# Shaping an antibody interface against YhbY

YhbY is a bacterial RNA-binding protein involved in ribosome assembly. The site considered here spans two helices, neighbouring strands and loops, and the N-terminus.

Target sequence: MRLTGKQLRHLRALGHHLDPVVQLGKHGITDAVVAATNEAITVHELVKVKRSADCPTSKQDMAAELARALDAEVVQILGHTALLYRRHPDKPVIELPR

Starting antibody Fv: VH: EVQLVESGGGLVQPKGSLKLSCAASGFDFGWLSMNWVRQAPGKGLEWVARIQSESNSYVTYYADSVKDRFTISRDDSQSMLYLQMNNLKTEDTAMYYCVRSVRLYWGQGTSVTVSS VL: DIQMTQSPASLSASVGETVTITCRASGNLYNRLAWFQQKQGKSPQLLVYNAKYLADGVPSRFSGSGSGTQYSLKINSLQPEDFGSYYCQHKGIKQWTFGGGTKLEIK

Folding the sequences together gives this model.
């Protein structure tokens, strides 16, 4: 609801070539993972995260839980990666199309 | 300009009920999780409850001290946050603040006094 | 649950002095800590987020530092408008936790 289909496509295009900022391993979402992702998303608004093959939680559930912990939105889940977006509420860096 | 304006406070007897409101403006309210924080007279800050955005399925969290008595809710179409307070106790006497999770903007507060 | 101990509980200082307020936690906060100022009769205002970054409009005489379980707010060259109460806050995954507060009074 927050992001239109046009805005989602825009963010996915921006995120396509991003390198993951963190990798979730066998322990899934930890305080360290949340903190590292928070550092990156605070600066960049759009970040990519990746899960390893030994991560026990589904990519959908882990992406949703991480987004909830960071007050972010899941923009895309593709393979073992997810794009997360957290718009700066007052001074956004990424300009979204109308 | 970001504004959060709380209302609905007042004097209420123990075991009574009260519903607080917070009107939000100056930002896209529906994108963000929102909180209630309280401060008893002359005391420190105590987090009360949080409600997530629609995209995070409106998940709620409560402090143990208010669980099962308080209900946080929101109306995104009206940009309103609510706190329904039931079975009130004298310990619930405080100034209640509406607080935005991201960039931690605070309202001015509404006063609740629970006294016989 | 993370427990937070803020010290000192109160502090008297003169204009022009430098003061430090400390927040200690029972576990690693990973810099997810904020500092707030509350003047008498007013709501809290954000000073520092993520342990060390100043919020917009906050004077550079304020600084945050620390990591792990110990964090500090330093106020250089106190001004008359700096007197009031200060709180640290941890943003947990589910819940927020506040320190007990520090009342900064003019000497």
């Amino acid at each position: 609801m927050r992001l239109t289909g046009k805005q989602l496509r825009h963010l996915r295009a921006l995120g396509h070539h991003l390198d993951p900022v963190v990798q979730l391993g066998k322990h899934g979402i930890t305080d360290a993972v949340v903190a590292a992702t928070n550092e990156a998303i605070t600066v960049h608004e759009l970040v990519k995260v990746k899960r390893s093959a030994d991560c026990p939680t589904s990519k959908q559930d882990m992406a949703a839980e991480l987004a909830r912990a960071l007050d972010a939105e899941v923009v895309q889940i593709l393979g073992h990666t997810a794009l997360l977006y957290r718009r700066h509420p007052d001074k956004p860096v990424i300009e979204l199309p109308r | 300009e970001v504004q959060l304006v709380e209302s609905g406070g007042g004097l209420v007897q123990p075991k009574g009920s009260l519903k607080l409101s917070c009107a939000a403006s100056g930002f896209d309210f529906g994108w963000l999780s929102m909180n209630w924080v309280r401060q008893a007279p002359g005391k420190g800050l105590e987090w009360v409850a949080r409600i997530q955005s629609e995209s995070n399925s409106y998940v709620t969290y409560y402090a143990d001290s208010v669980k099962d008595r308080f209900t946080i809710s929101r109306d995104d179409s009206q940009s309103m946050l609510y706190l329904q307070m039931n079975n009130l106790k004298t310990e619930d006497t405080a100034m209640y603040y509406c607080v935005r999770s991201v960039r931690l903007y605070w309202g001015q507060g509404t006063s609740v006094t629970v006294s016989s | 649950d993370i427990q937070m101990t803020q010290s000192p509980a109160s502090l008297s200082a003169s204009v022009g002095e430098t003061v430090t307020i400390t927040c200690r936690a029972s576990g690693n906060l990973y810099n997810r800590l904020a500092w707030f100022q509350q003047k008498q009769g007013k709501s809290p205002q954000l000073l520092v987020y993520n342990a060390k970054y100043l919020a917009d409009g906050v004077p550079s005489r304020f600084s945050g530092s620390g990591s792990g379980t110990q964090y500090s707010l330093k106020i250089n060259s106190l001004q008359p408008e700096d007197f009031g109460s200060y709180y640290c806050q941890h943003k947990g995954i589910k819940q927020w936790t506040f320190g007990g507060g520090t009342k900064l009074e003019i000497k």

All structures and outcomes here are computational predictions, and none is measured. Binder residues carry H: (heavy) or L: (light) and are numbered sequentially along each chain; unprefixed residues belong to YhbY. Each round is compared with the reference, the best design so far.

## Round 1: H:S33W

In CDR-H1, H:Ser33 hydrogen-bonds to Asp71 through both backbone and side chain. What happens with tryptophan here?

The modelled interface deteriorates sharply, and serine stays. No reliable pose emerges; the indole is probably too bulky to replace a small hydroxyl beside the carboxylate.

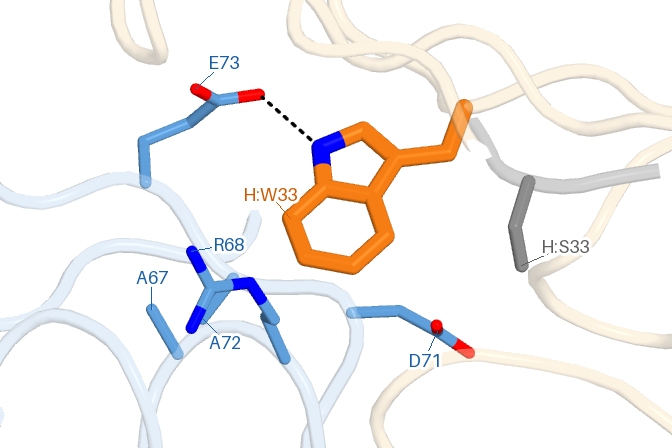
H:S33W near Arg68, Asp71 and Glu73, with the old side chain gray, the new one orange and target residues blue. The close-ups each come from a single predicted structure, whose polar contacts are dashed; the description keeps to bonds found in a majority of the models.

## Round 2: H:Q52F

H:Gln52 in CDR-H2 lies against Arg68 and hydrogen-bonds to its backbone. How does phenylalanine compare?

The modelled interface is essentially unchanged, so the reference stands. The ring rests on Arg68 and H:Asn56 picks up a bond to that residue's backbone, while H:Ser55 loses its packing against Glu73. Gains and losses may cancel.

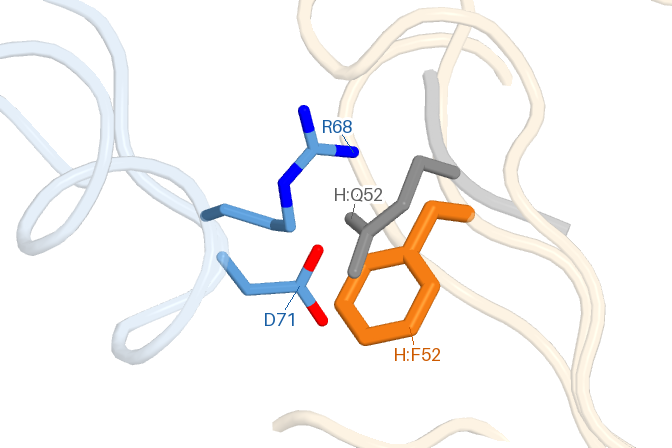
H:Q52F with Arg68 and Asp71.

## Round 3: H:S33Q

What if H:Ser33, the hydrogen-bond partner of Asp71, becomes a longer but still polar glutamine?

A large deterioration of the modelled interface follows, leaving no dependable pose. Glutamine can donate hydrogen bonds, so size or geometry is the likelier obstacle, as with tryptophan.

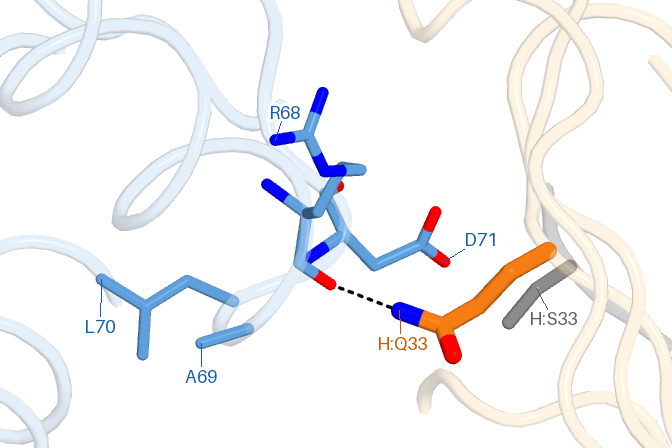
H:S33Q beside Arg68, Ala69, Leu70 and Asp71.

## Round 4: H:R103Q

H:Arg103 in CDR-H3 hydrogen-bonds to His88 and packs against His88 and Pro89. What does a neutral glutamine do?

It improves the modelled interface and enters the reference. The hydrogen bond goes but the packing remains, and H:Val102 gains contact with Arg86. A shorter, uncharged side chain may suit this stretch of YhbY, which is rich in basic residues.

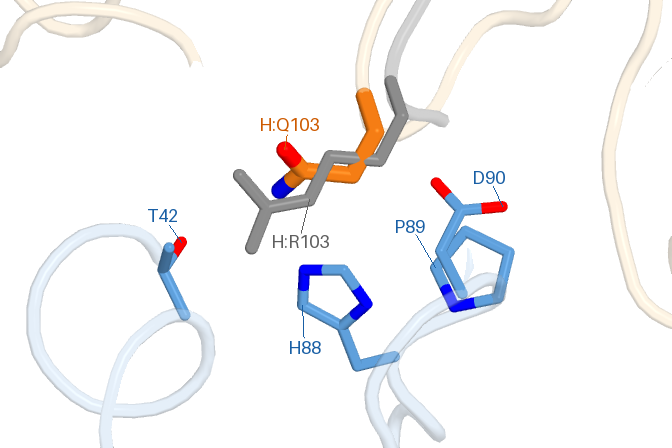
H:R103Q with Thr42, His88, Pro89 and Asp90.

## Round 5: H:W31F

In the reference, H:Trp31 of CDR-H1 contacts Leu3, Tyr85 and Arg87. How does the smaller ring of phenylalanine fare?

The modelled interface improves, and the mutation is kept. H:Phe31 lies against Met1, Arg2, Leu3 and Glu73, while H:Glu54 gains a hydrogen bond to the Met1 backbone and L:Ile93 reaches Ala69. The smaller ring plausibly lets the target's N-terminus settle closer.

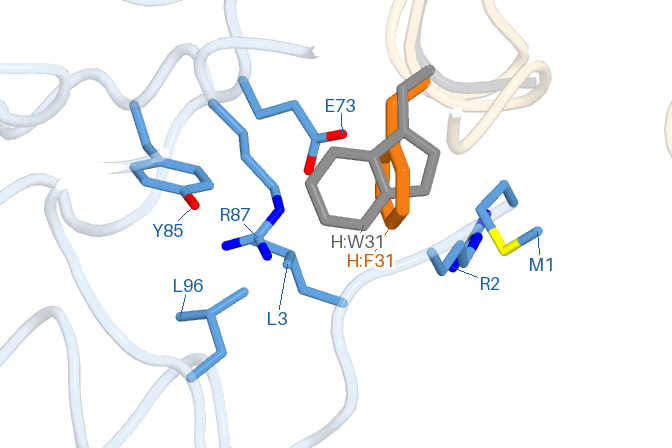
H:W31F among Met1, Arg2, Leu3, Glu73, Tyr85 and Arg87.

## Round 6: H:E54P

H:Glu54 in CDR-H2 bonds to the Met1 backbone and forms a salt bridge with Arg2. What follows from proline here?

The modelled interface deteriorates, so glutamate remains. Proline only grazes Met1, and H:Phe31 loses Met1 while gaining Arg87. A new contact between H:Phe27 and Pro89 apparently cannot repay the lost polar bonds.

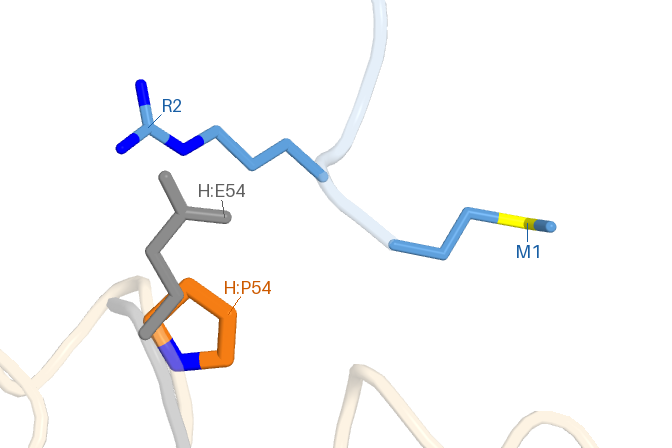
H:E54P beside Met1 and Arg2.

## Round 7: H:F31I/H:E54L

H:Phe31 contacts the target's first three residues and Glu73, while H:Glu54 engages Met1 and Arg2. What if they become isoleucine and leucine?

Together they make the modelled interface deteriorate severely, with no trustworthy pose to inspect. Losing both ring and charge may release the target's N-terminus, but neither mutation can be singled out.

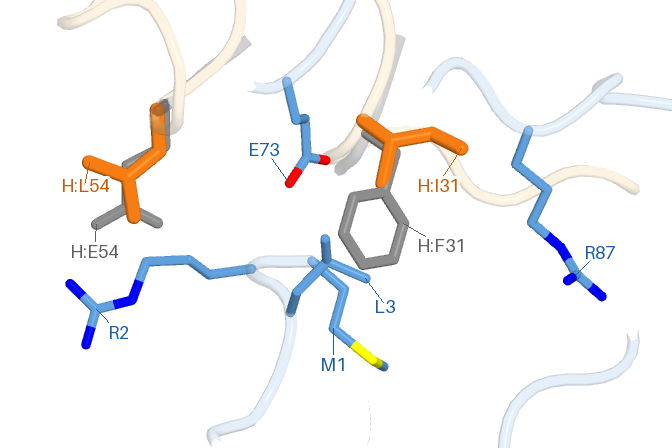
H:F31I/H:E54L with Met1, Arg2, Leu3, Glu73 and Arg87.

## Round 8: H:S33A/L:Y30S

H:Ser33 bonds to Asp71, and L:Tyr30 in CDR-L1 covers Asp31, Ala32 and Ala35. What comes of alanine and serine, respectively?

The modelled interface deteriorates, and neither is kept. Alanine touches Asp71 without hydrogen bonds; H:Gln52 bonds to Asp71 instead, and H:Val102 loses contact with it. L:Ser30 reaches only Asp31. Either site could account for the decline.

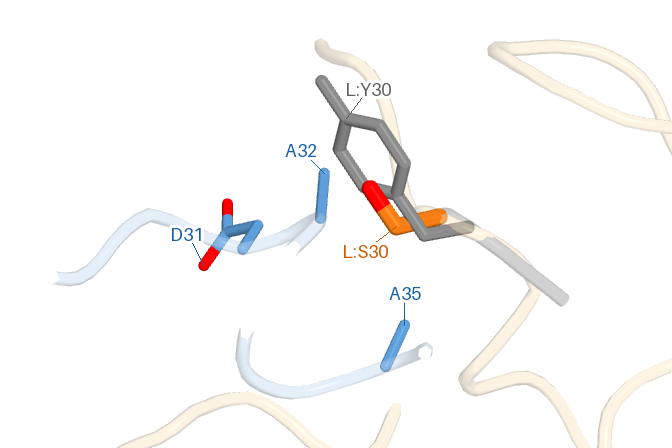
L:Y30S with Asp31, Ala32 and Ala35.

## Round 9: H:D28Y/H:F31Y

In CDR-H1, H:Asp28 forms a salt bridge with Arg87, and H:Phe31 meets Met1, Arg2, Leu3 and Glu73. How do two tyrosines compare?

Here the modelled interface deteriorates greatly. H:Tyr28 finds no lasting partner, and H:Tyr31 keeps only Met1 and Arg2. H:Leu32 leaves Pro89 and L:Ile93 leaves Ala69, although H:Asn56 gains Ala67. The missing salt bridge, the added hydroxyl on H:Tyr31, or both may be responsible.

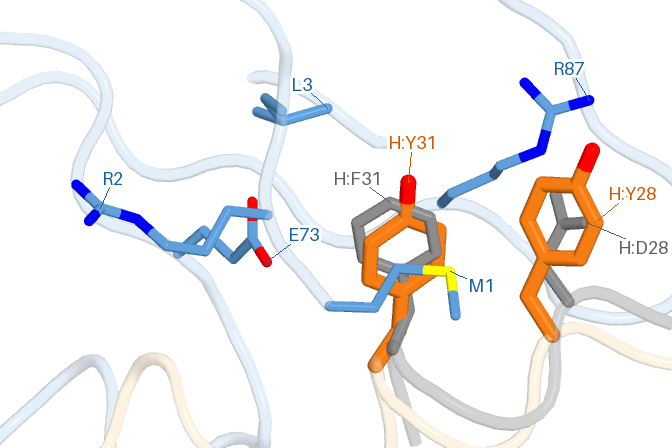
H:D28Y/H:F31Y near Met1, Arg2, Leu3, Glu73 and Arg87.

## Round 10: L:Y53L

L:Tyr53 in CDR-L2 just brushes Glu39. What does leucine change?

The modelled interface holds about level, and tyrosine stays. Leucine makes no consistent contact, suggesting a peripheral position. The H:Glu54 salt bridge to Arg2 and the H:Val102 contact with Arg86 also disappear, at little apparent cost.

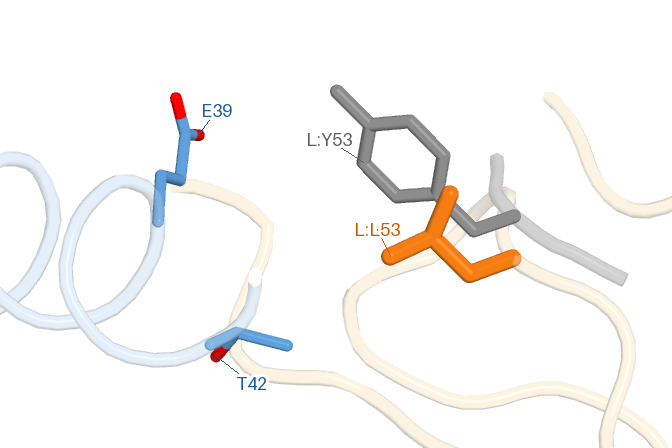
L:Y53L beside Glu39 and Thr42.

## Round 11: H:Q52F/L:N50H

H:Gln52 hydrogen-bonds to the Arg68 backbone, and L:Asn50 in CDR-L2 to Asn38. What happens with phenylalanine and histidine, respectively?

With this pair the modelled interface improves, and both join the reference. Histidine keeps the Asn38 bond and adds packing against Glu39 and Thr42. Phenylalanine lies on Arg68, H:Arg50 gains a salt bridge to Asp71, and H:Ser55 loses its packing against Glu73. Since H:Q52F alone is neutral in round 2, histidine's wider coverage of the helix is a plausible cause, but it is untested alone and the two may cooperate.

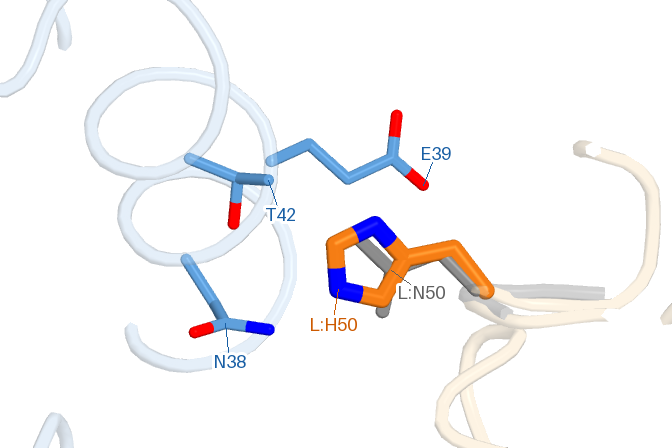
L:N50H with Asn38, Glu39 and Thr42.

## Round 12: H:L32T/H:F52I

H:Leu32 in CDR-H1 rests on Pro89, and H:Phe52 on Arg68. How do the β-branched threonine and isoleucine fare?

The modelled interface deteriorates steeply. Both lose those partners and merely skim Asp71, while H:Phe31 loses Arg2 and H:Val102 loses Arg86. The new side chains may lack the necessary reach, though their effects cannot be separated.

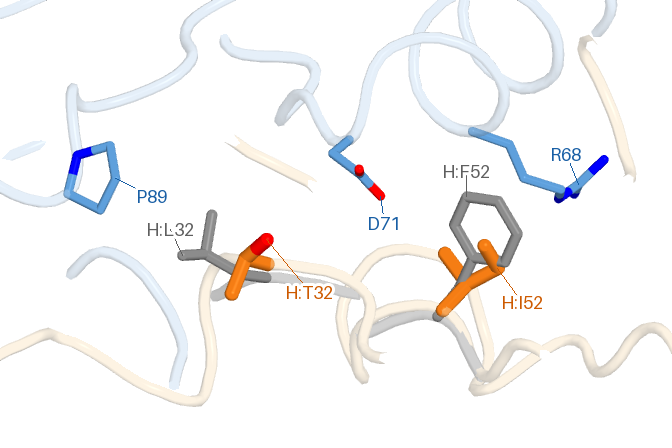
H:L32T/H:F52I with Arg68, Asp71 and Pro89.

## Round 13: L:Y30V

L:Tyr30 lies across the helical residues Asp31, Ala32 and Ala35. What if valine takes its place?

Tyrosine is retained, because the modelled interface deteriorates. Valine touches the same residues, so the contacts do not explain the result. A broad ring may cover this surface more fully.

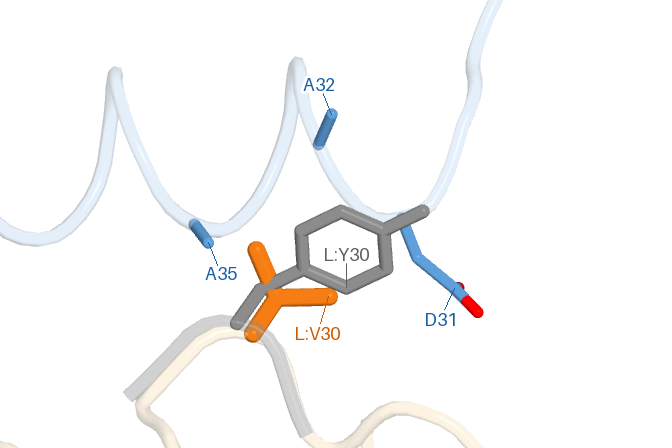
L:Y30V against Asp31, Ala32 and Ala35.

## Round 14: H:S57N

H:Ser57 in CDR-H2 has no regular partner on the target. What does asparagine do here?

It leaves the modelled interface much as it is and is not adopted. The amide only glances off Arg68, probably too lightly to matter.

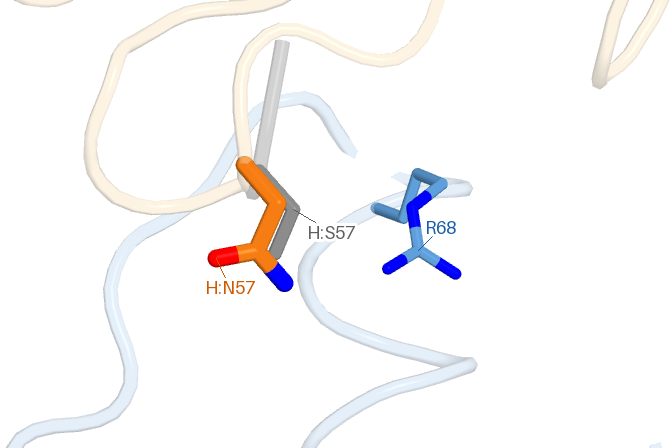
H:S57N near Arg68.

## Round 15: H:N56D

H:Asn56 in CDR-H2 packs against Arg68 and hydrogen-bonds to the backbones of Arg68 and Ala72. How does the similarly shaped aspartate compare?

The modelled interface deteriorates drastically, and no pose is credible. Asparagine's amide likely donates hydrogen bonds to backbone carbonyls. Aspartate cannot do this and would place a negative charge against those oxygens.

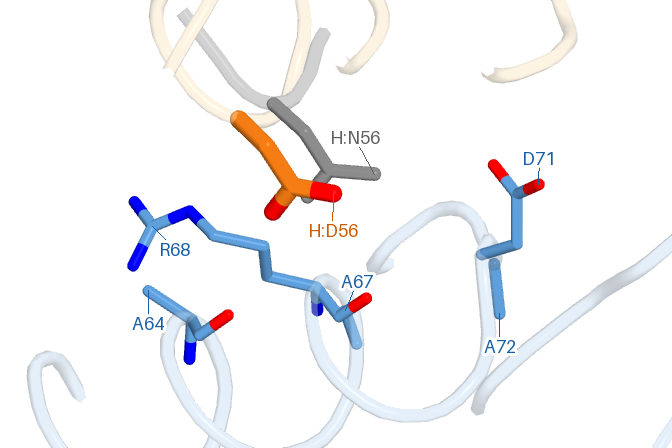
H:N56D overlaid on the reference pose, with Ala64, Ala67, Arg68, Asp71 and Ala72.

## Round 16: H:Q103R

H:Gln103 sits against His88 and Pro89. What happens if arginine returns in the present reference?

The modelled interface deteriorates, and glutamine stays. The His88 hydrogen bond comes back, but H:Val102 loses Arg86. This mirrors round 4 and suggests that arginine's charge or length costs more than its bond provides.

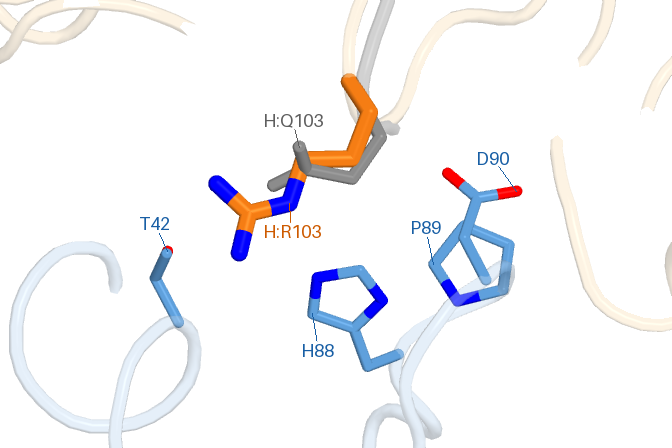
H:Q103R with Thr42, His88, Pro89 and Asp90.

## H:W31F/H:Q52F/H:R103Q/L:N50H

The best design carries these four mutations. Its modelled interface improves greatly on the start and is predicted with confidence.

Final sequence: VH: EVQLVESGGGLVQPKGSLKLSCAASGFDFGFLSMNWVRQAPGKGLEWVARIFSESNSYVTYYADSVKDRFTISRDDSQSMLYLQMNNLKTEDTAMYYCVRSVQLYWGQGTSVTVSS VL: DIQMTQSPASLSASVGETVTITCRASGNLYNRLAWFQQKQGKSPQLLVYHAKYLADGVPSRFSGSGSGTQYSLKINSLQPEDFGSYYCQHKGIKQWTFGGGTKLEIK

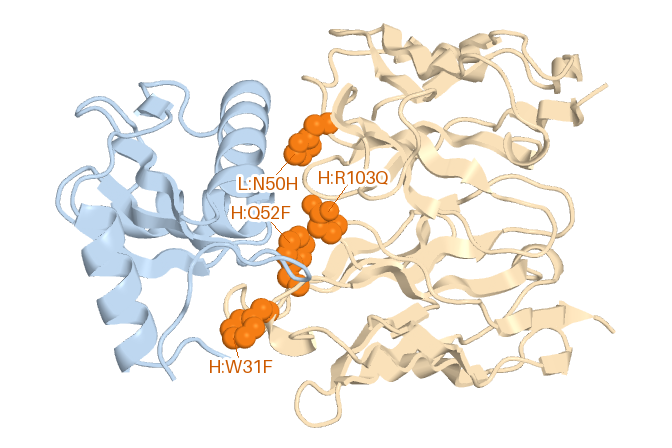
The final complex, with YhbY pale blue, the binder pale orange and side chains that differ from the start as orange spheres.

So what does YhbY want from a binder? Around Arg68, Asp71 and Ala72, the predictions favor compact hydrogen-bond donors, H:Ser33 and H:Asn56, supported by the positive charge of H:Arg50. H:Phe52 lies along Arg68, although glutamine serves comparably in the starting design.

At the target's N-terminus they favor the plain aromatic ring of H:Phe31, flanked by acidic H:Glu54 near Arg2 and H:Asp28 at Arg87. Around Pro89 they favor hydrophobic H:Leu32 and H:Val102 with neutral H:Gln103, while H:Arg100 pairs with Asp90 and L:Asp56 with Lys91. Along the helix from Asp31 to Thr42, they favor the rings of L:Tyr30 and L:His50. Several of these preferences rest only on modelled contacts or paired mutations.

The predictions argue most clearly against enlarging H:Ser33, making H:Asn56 acidic, replacing H:Glu54 with proline, shrinking L:Tyr30, or exchanging H:Gln103 for arginine.